# Side-chain swaps in a minibinder against archaeal RaiA

The site on the archaeal ribosome-associated translation inhibitor RaiA poses a problem of mixed chemistry. Nonpolar side chains on two helices lie among acidic and basic ones, so a binder must cover a greasy patch without stranding charges away from water.

Target sequence: MADKDDILLGGNIQLAGFARIDGASMEVVRKVVGTFSQKVGRHGLFEGLKVTLKEVHKREKSELYEIHAHLFGKGHKFNASAMGRNLFMALDDALKRVEREAEHVLAKFK

Starting binder, 81 residues: SGRDKREFKEWFELIGKLSPRLRRKYMKIYRLLLRNYNQGNDKPEKSEEDLRLMRVMARIVRMFIPSAKRDIAREKALGIN

This is the structural model for those sequences.
């Protein structure tokens, strides 16, 4: 059962852990993940995506964001993560890494 | 660099064509991205980290261009100024 704070964007995209992100930032997040799904979908890699945000407050006043990307495509599950103090950079990094992981794994089934 | 200037040129040309309502919508997004870029950015200008962050910002801005173009076309079709 999905957590009540999970966000379903349609198109088999799920965001988890974004409940405290402000509305303007969420508009950017939705655009970035939607654009990613369209990109990988054009290459036949997209059946679903789950993106999880964990805020790690180990230090004083700075937020540290950890993004986990779970891409489902071509009958496989691909995972990657990225961390950083800039939310959008961490998001972009995690999505690029999961795409590269998918490409690497699928090349082995040729 | 010249590539970075090209990446923002289309955006600012588009902003100039938007109705006041649409301009407010998309400038809000741009100002958010600009604040995000500047937040905690103590790196020297043109450092590798600064350039990478700018490229991410530019890429995200470009993701909104098709949406803005669709909004322009929708307003024109409906006769909204």
């Amino acid at each position: 059962m999905a957590d009540k704070d999970d966000i379903l964007l349609g198109g088999n995209i799920q965001l988890a852990g974004f409940a405290r992100i402000d509305g303007a930032s969420m508009e950017v997040v939705r655009k970035v993940v939607g654009t990613f799904s369209q990109k990988v979908g054009r290459h036949g890699l997209f059946e679903g995506l789950k993106v999880t945000l964990k805020e790690v407050h180990k230090r004083e006043k700075s937020e540290l964001y950890e993004i986990h990307a779970h891409l489902f495509g071509k009958g496989h599950k691909f995972n990657a993560s990225a961390m950083g103090r800039n939310l959008f950079m961490a998001l972009d990094d995690a999505l690029k890494r999961v795409e590269r992981e998918a490409e690497h794994v699928l090349a082995k089934f040729k | 660099s010249g590539r970075d200037k090209r990446e923002f040129k289309e955006w600012f040309e588009l902003i100039g064509k938007l109705s006041p309502r649409l301009r407010r919508k998309y400038m809000k997004i741009y100002r958010l991205l600009l604040r995000n870029y500047n937040q905690g950015n103590d790196k020297p200008e043109k450092s590798e980290e600064d350039l990478r962050l700018m490229r991410v910002m530019a890429r995200i801005v470009r993701m909104f261009i098709p949406s803005a173009k669709r909004d322009i076309a929708r307003e024109k079709a409906l006769g909204i100024n």

The binder's second and third helices faced a patch formed by target Ala24, Val28, Val32, Phe88 and Met89. Around it lay the target's charged Glu27, Lys31, Asp92, Asp93 and Lys96, and its loop residue Asn86. All structures and outcomes here were computed by comparing modelled complexes, and none was measured. Each variant carried one binder swap and was compared with the running best.

## 1. R52K

Binder Arg52, in helix 3, lay against target Met89 and formed a salt bridge with Asp93. The R52K form was predicted to grip the target about as tightly as the starting design. Lysine kept both contacts, as suits another long, positive side chain.

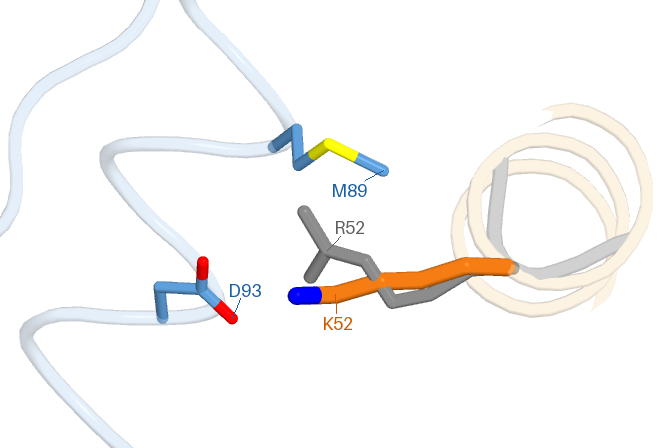
R52K beside target Met89 and Asp93, with the old side chain gray, the new one orange and target residues blue. The close-ups each come from a single predicted structure, whose polar contacts are dashed; the text follows the consensus of the predictions, so the two can differ.

## 2. L33F

Binder Leu33, in helix 2, rested on target Val28 and Phe88. The L33F variant bound about equally in the prediction. The ring touched only Val28, while binder Met57 reached Phe88 and other contacts shifted, so gains may have offset losses.

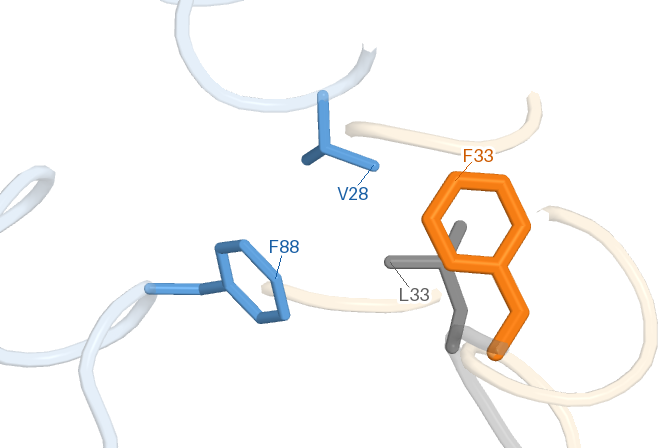
L33F with target Val28 and Phe88.

## 3. L53Q

Binder Leu53, in helix 3, touched target Asn86 and Met89. Predicted affinity for the L53Q variant went up, and it became the running best. Gln53 kept only the Met89 contact. In the binder's helix 2, Lys25 gained a salt bridge to target Glu27 and Lys28 reached Ala24, while Asn36 lost one hydrogen bond to Asn86. Binder Arg52 and Ile60 also lost a contact each. An amide may suit this partly polar edge better than leucine, but the contacts did not establish a cause.

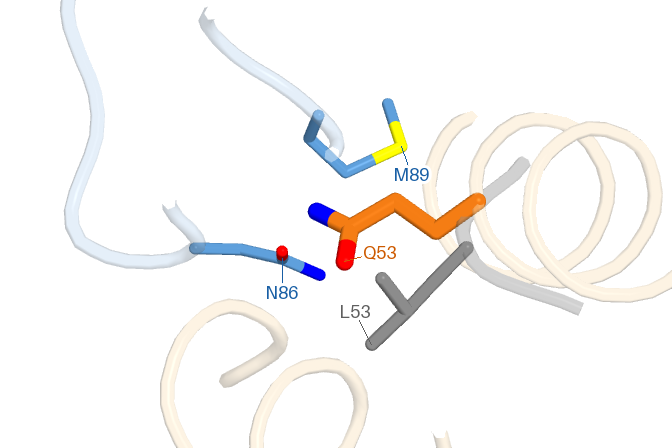
L53Q with target Asn86 and Met89.

## 4. S67A

Binder Ser67, in helix 3, formed a hydrogen bond with target Lys31. The S67A form was expected to hold the target about as tightly. Alanine only grazed Lys31, suggesting that the bond had added little, perhaps because water can replace it.

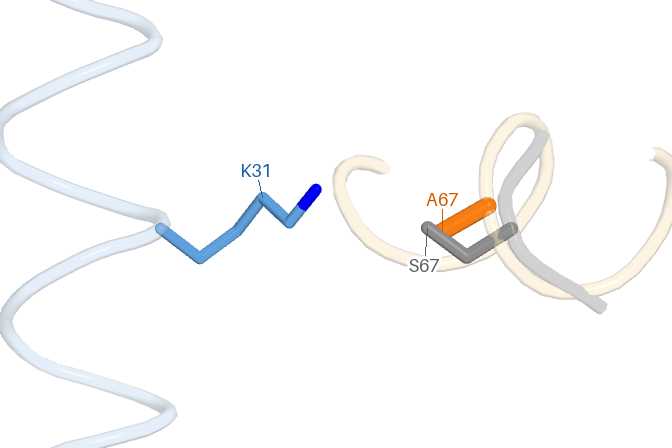
S67A with target Lys31.

## 5. K5E

Binder Lys5, in helix 1, had no lasting contact with the target. The K5E variant was modelled to bind about equally. Glutamate also stayed clear, which probably explains why reversing the charge mattered little, although binder Lys28 left target Ala24.

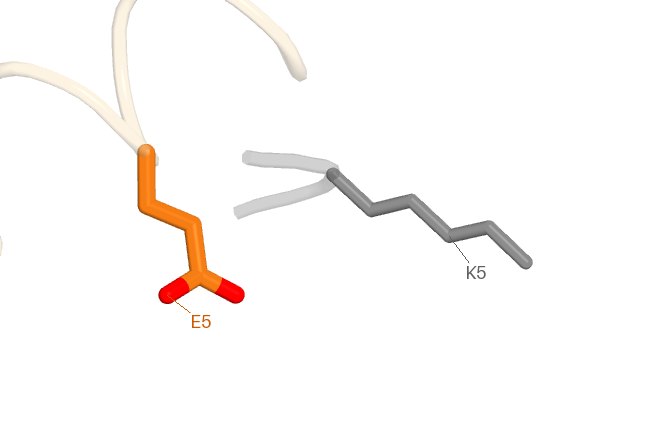
K5E, with the old binder overlaid on the new pose and no target residue near enough to draw.

## 6. M63E

Binder Met63, in helix 3, lay across target Lys31, Val32 and Thr35. Predicted affinity for M63E stayed about the same. Glutamate lost Val32 but kept the other two contacts. The nearby lysine may have made an acid tolerable, though no salt bridge appeared.

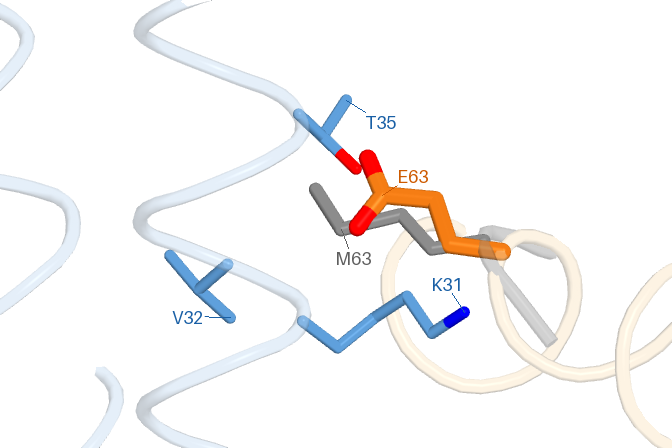
M63E with target Lys31, Val32 and Thr35.

## 7. M63N

Asparagine next replaced the same methionine over target Lys31, Val32 and Thr35. The M63N form had much the same computed grip. The shorter side chain reached only Lys31, and binder Lys25 and Phe64 both lost target Glu27. Position 63 appeared to need neither length nor nonpolar character.

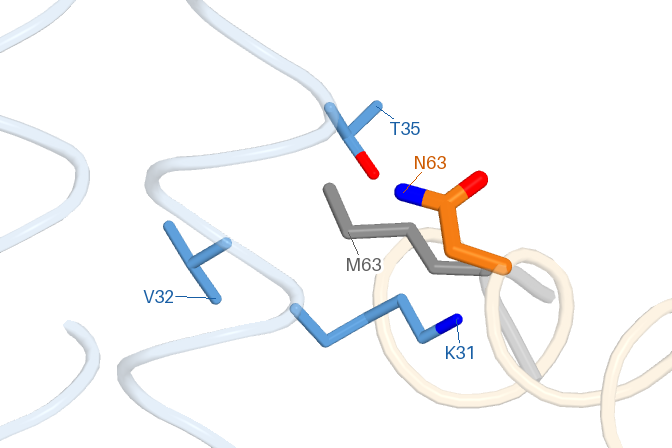
M63N with target Lys31, Val32 and Thr35.

## 8. L32F

Binder Leu32, in helix 2, sat against target Ala24, Ser25 and Phe88. The L32F variant was predicted to bind worse. Phenylalanine retained only Ala24, and new contacts from binder Met57 to target Phe88 and Met89 did not compensate. The flat, rigid ring probably could not fit the space that leucine filled.

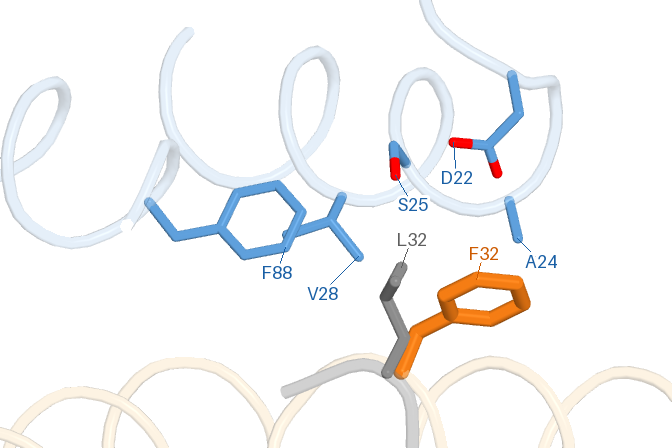
L32F with target Asp22, Ala24, Ser25, Val28 and Phe88.

## 9. V61L

Binder Val61, in helix 3, made no persistent target contact. Predicted affinity for V61L was essentially unchanged. Leucine likewise stayed off the interface. Binder Lys25 and Lys28 lost their contacts with target Glu27 and Ala24, suggesting that neither was essential.

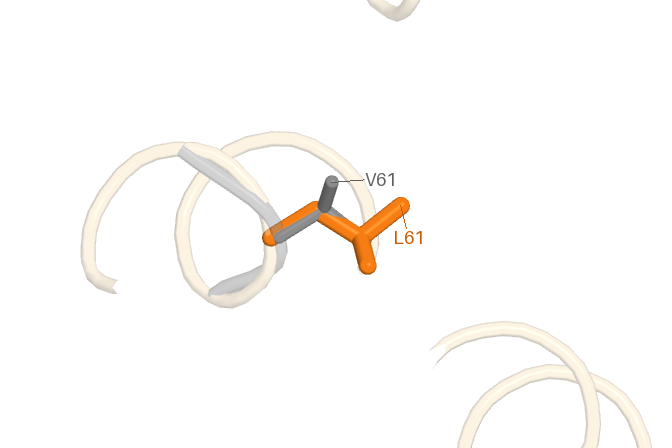
V61L, with no target residue near enough to draw.

## 10. I29F

In the running best, binder Ile29 of helix 2 only brushed target Glu27 and Val28. The I29F form was modelled to grip about as tightly. The ring settled against Glu27, but binder Lys25 and Phe64 lost that residue and Leu33 lost target Val28. The added bulk seemed merely to exchange contacts.

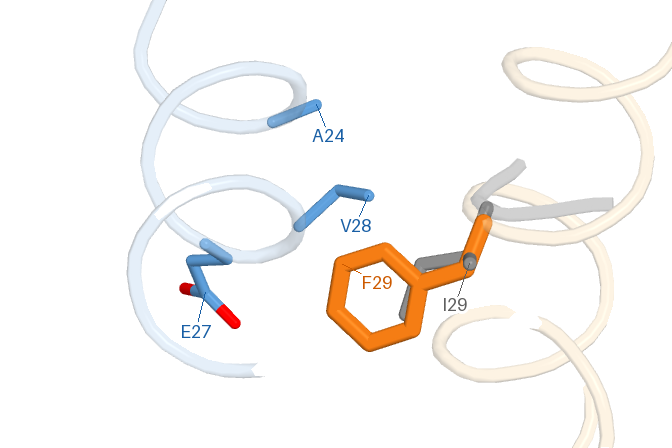
I29F with target Ala24, Glu27 and Val28.

## 11. L33E

This swap returned to binder Leu33, which covered target Val28 and Phe88. The L33E variant bound worse in the prediction. Glutamate touched only Phe88, and binder Lys28 left target Ala24. Since phenylalanine had also lost a contact here without penalty, the likely cost was placing a carboxylate against a nonpolar surface.

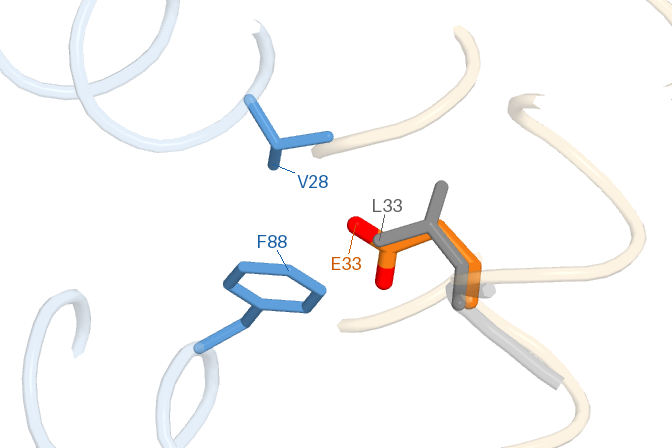
L33E with target Val28 and Phe88.

## 12. N36D

Binder Asn36, in helix 2, made a backbone hydrogen bond with target Asn86 and touched Phe88. Predicted affinity for N36D held about level. Aspartate made no stable contact and binder Phe64 left target Glu27, while binder Met57 reached Phe88 and Met89. Either asparagine had contributed little or the methionine made up the loss.

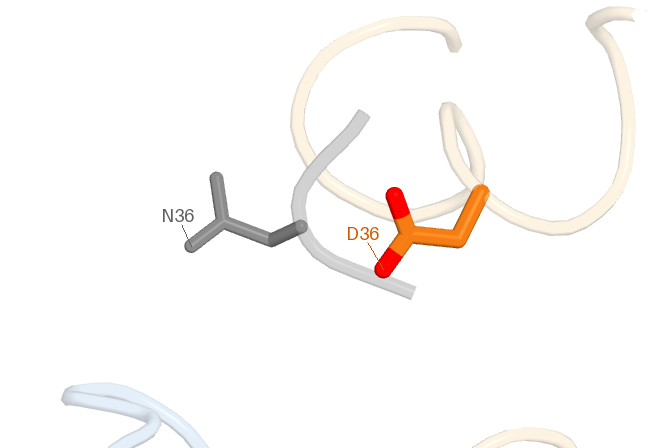
N36D, with the old binder overlaid on the new pose and no target residue near enough to draw.

## 13. V56F

Binder Val56, in helix 3, nestled against target Met89 and Asp92. The V56F form was predicted to grip less tightly. The ring kept both contacts and added Phe88. Binder Arg52 regained target Met89 and Gln53 formed a hydrogen bond with Asn86, but binder Ile60 lost target Val32. More contacts did not mean a better fit, possibly because the ring wedged the helices apart.

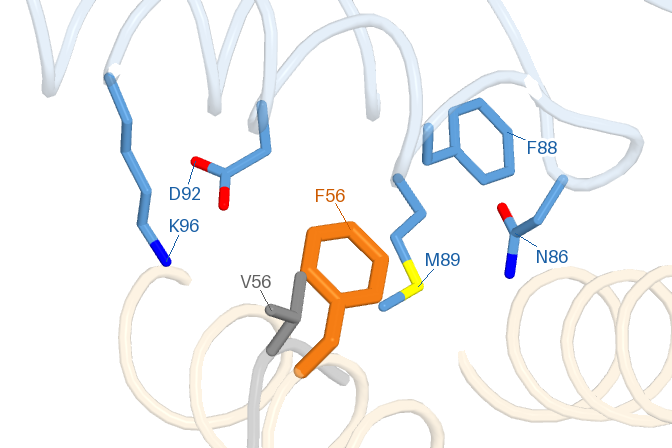
V56F with target Asn86, Phe88, Met89, Asp92 and Lys96.

## 14. V56T

Threonine then replaced the same valine beside target Met89 and Asp92. The V56T variant was computed to bind about equally. Both contacts survived. Threonine has nearly the shape of valine, so size appeared to matter more here than polarity.

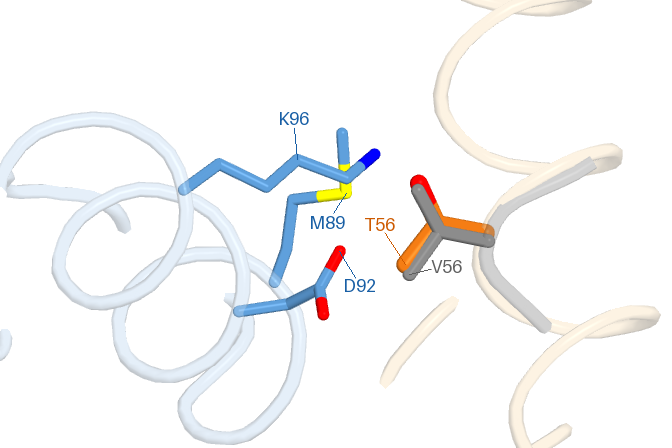
V56T with target Met89, Asp92 and Lys96.

## 15. I29H

Histidine replaced binder Ile29, which was in only glancing contact with target Glu27 and Val28. Predicted affinity for I29H stayed about the same. Histidine rested on Glu27, and the binder lost the same contacts as with phenylalanine. This position seemed indifferent to whether a ring was polar.

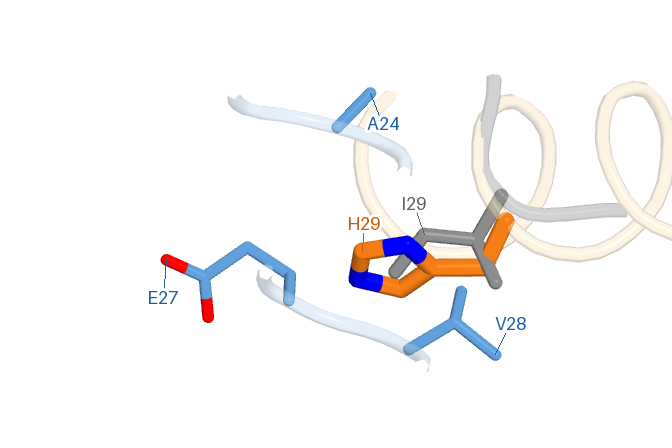
I29H with target Ala24, Glu27 and Val28.

## 16. N36F

Phenylalanine replaced binder Asn36, with its backbone hydrogen bond to target Asn86 and its contact with Phe88. The N36F form was predicted to grip more tightly and became the running best, carrying L53Q with it. The hydrogen bond vanished, and the ring lay against both residues. Binder Ile29 gained target Ala24 and Glu27, and binder Arg52 regained Met89, while binder Lys25 lost its salt bridge and Lys28 and Phe64 each lost a contact. The ring probably extended the nonpolar cover over target Phe88, which neither asparagine nor aspartate could do well.

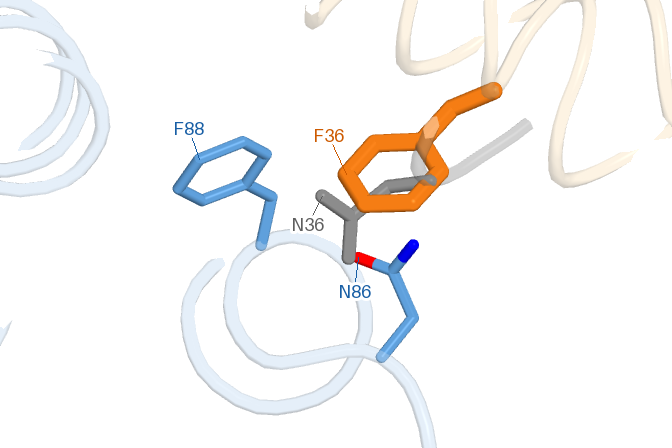
N36F with target Asn86 and Phe88, the old binder overlaid on the new pose.

## 17. R59L

Binder Arg59, in helix 3, formed a salt bridge with target Asp92 but also lay near the positive Lys96. The R59L variant was expected to bind about equally. Leucine had no consistent target contact, so removing an attraction and a repulsion together may have balanced out.

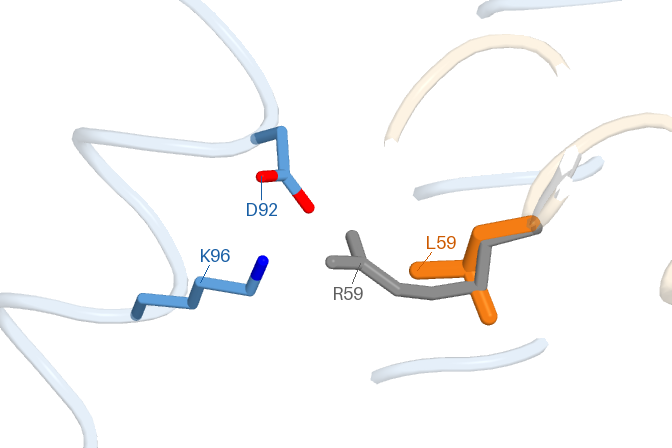
R59L with target Asp92 and Lys96.

## 18. R52L

Binder Arg52 again touched target Met89 and paired with Asp93. Predicted affinity for R52L remained about the same. Leucine kept Met89 and gave up the salt bridge. Taken with the lysine result, this suggested that the charge was dispensable.

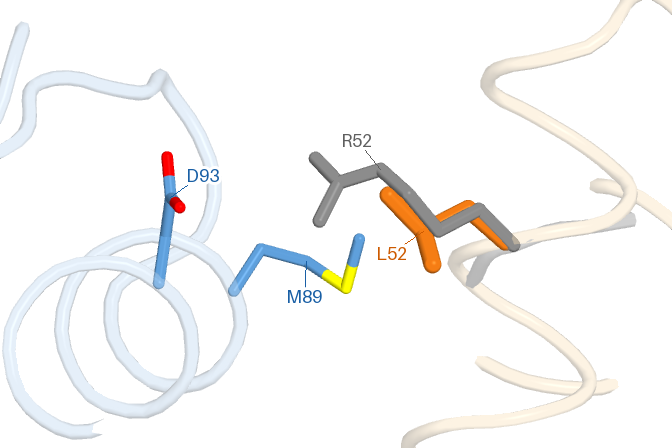
R52L with target Met89 and Asp93.

## 19. L33I

Isoleucine replaced binder Leu33 over target Val28 and Phe88. The L33I form was modelled to grip about as tightly. It preserved both contacts, consistent with a position that accepts several nonpolar shapes.

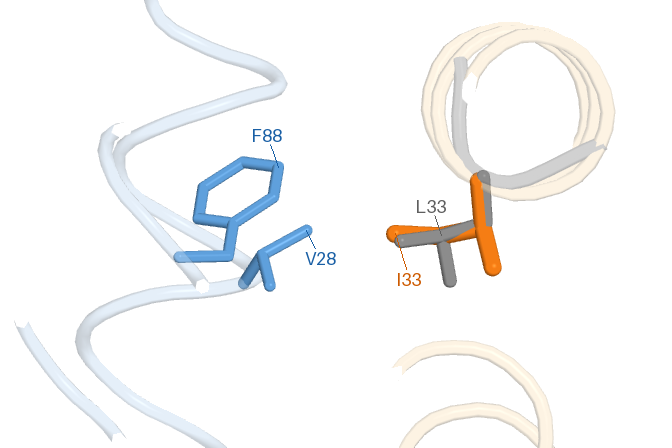
L33I with target Val28 and Phe88.

## The final design

The best design overall carried L53Q and N36F. It was predicted to bind far better than the starting design, and its interface was modelled with confidence.

Final sequence: SGRDKREFKEWFELIGKLSPRLRRKYMKIYRLLLRFYNQGNDKPEKSEEDLRQMRVMARIVRMFIPSAKRDIAREKALGIN

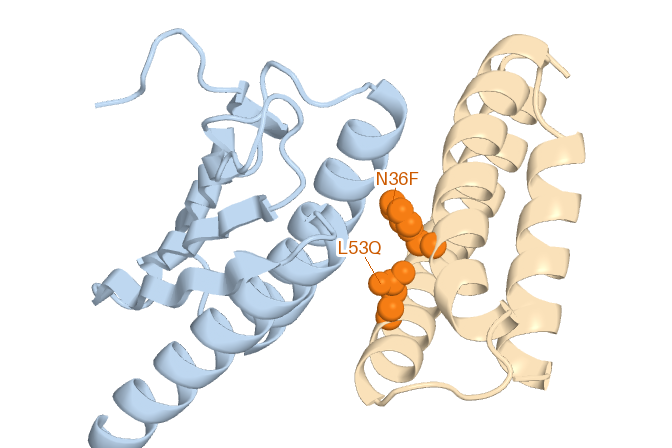
The final complex, with the target pale blue, the binder pale orange and side chains that differ from the start as orange spheres.

## What the target wants from a binder

The predictions favored close-fitting nonpolar cover over target Phe88 and its neighbours. On binder helix 2, this meant leucine rather than phenylalanine at 32, leucine, isoleucine or phenylalanine at 33, and phenylalanine at 36. On helix 3, they favored a small branched residue at 56, valine or threonine, and glutamine over leucine at 53. Binder Met57, Ile60 and Phe64 also covered the patch in the final model, but they were never swapped, so their requirements remained untested.

The surrounding positions were more permissive. Binder positions 29 and 63 accepted varied chemistry, and the salt bridges from 52 and 59 and the hydrogen bond from 67 could each be removed singly at little predicted cost. The swaps that the predictions argued against were a bulky ring at binder position 32 or 56 and an acid at 33, against the target's nonpolar patch.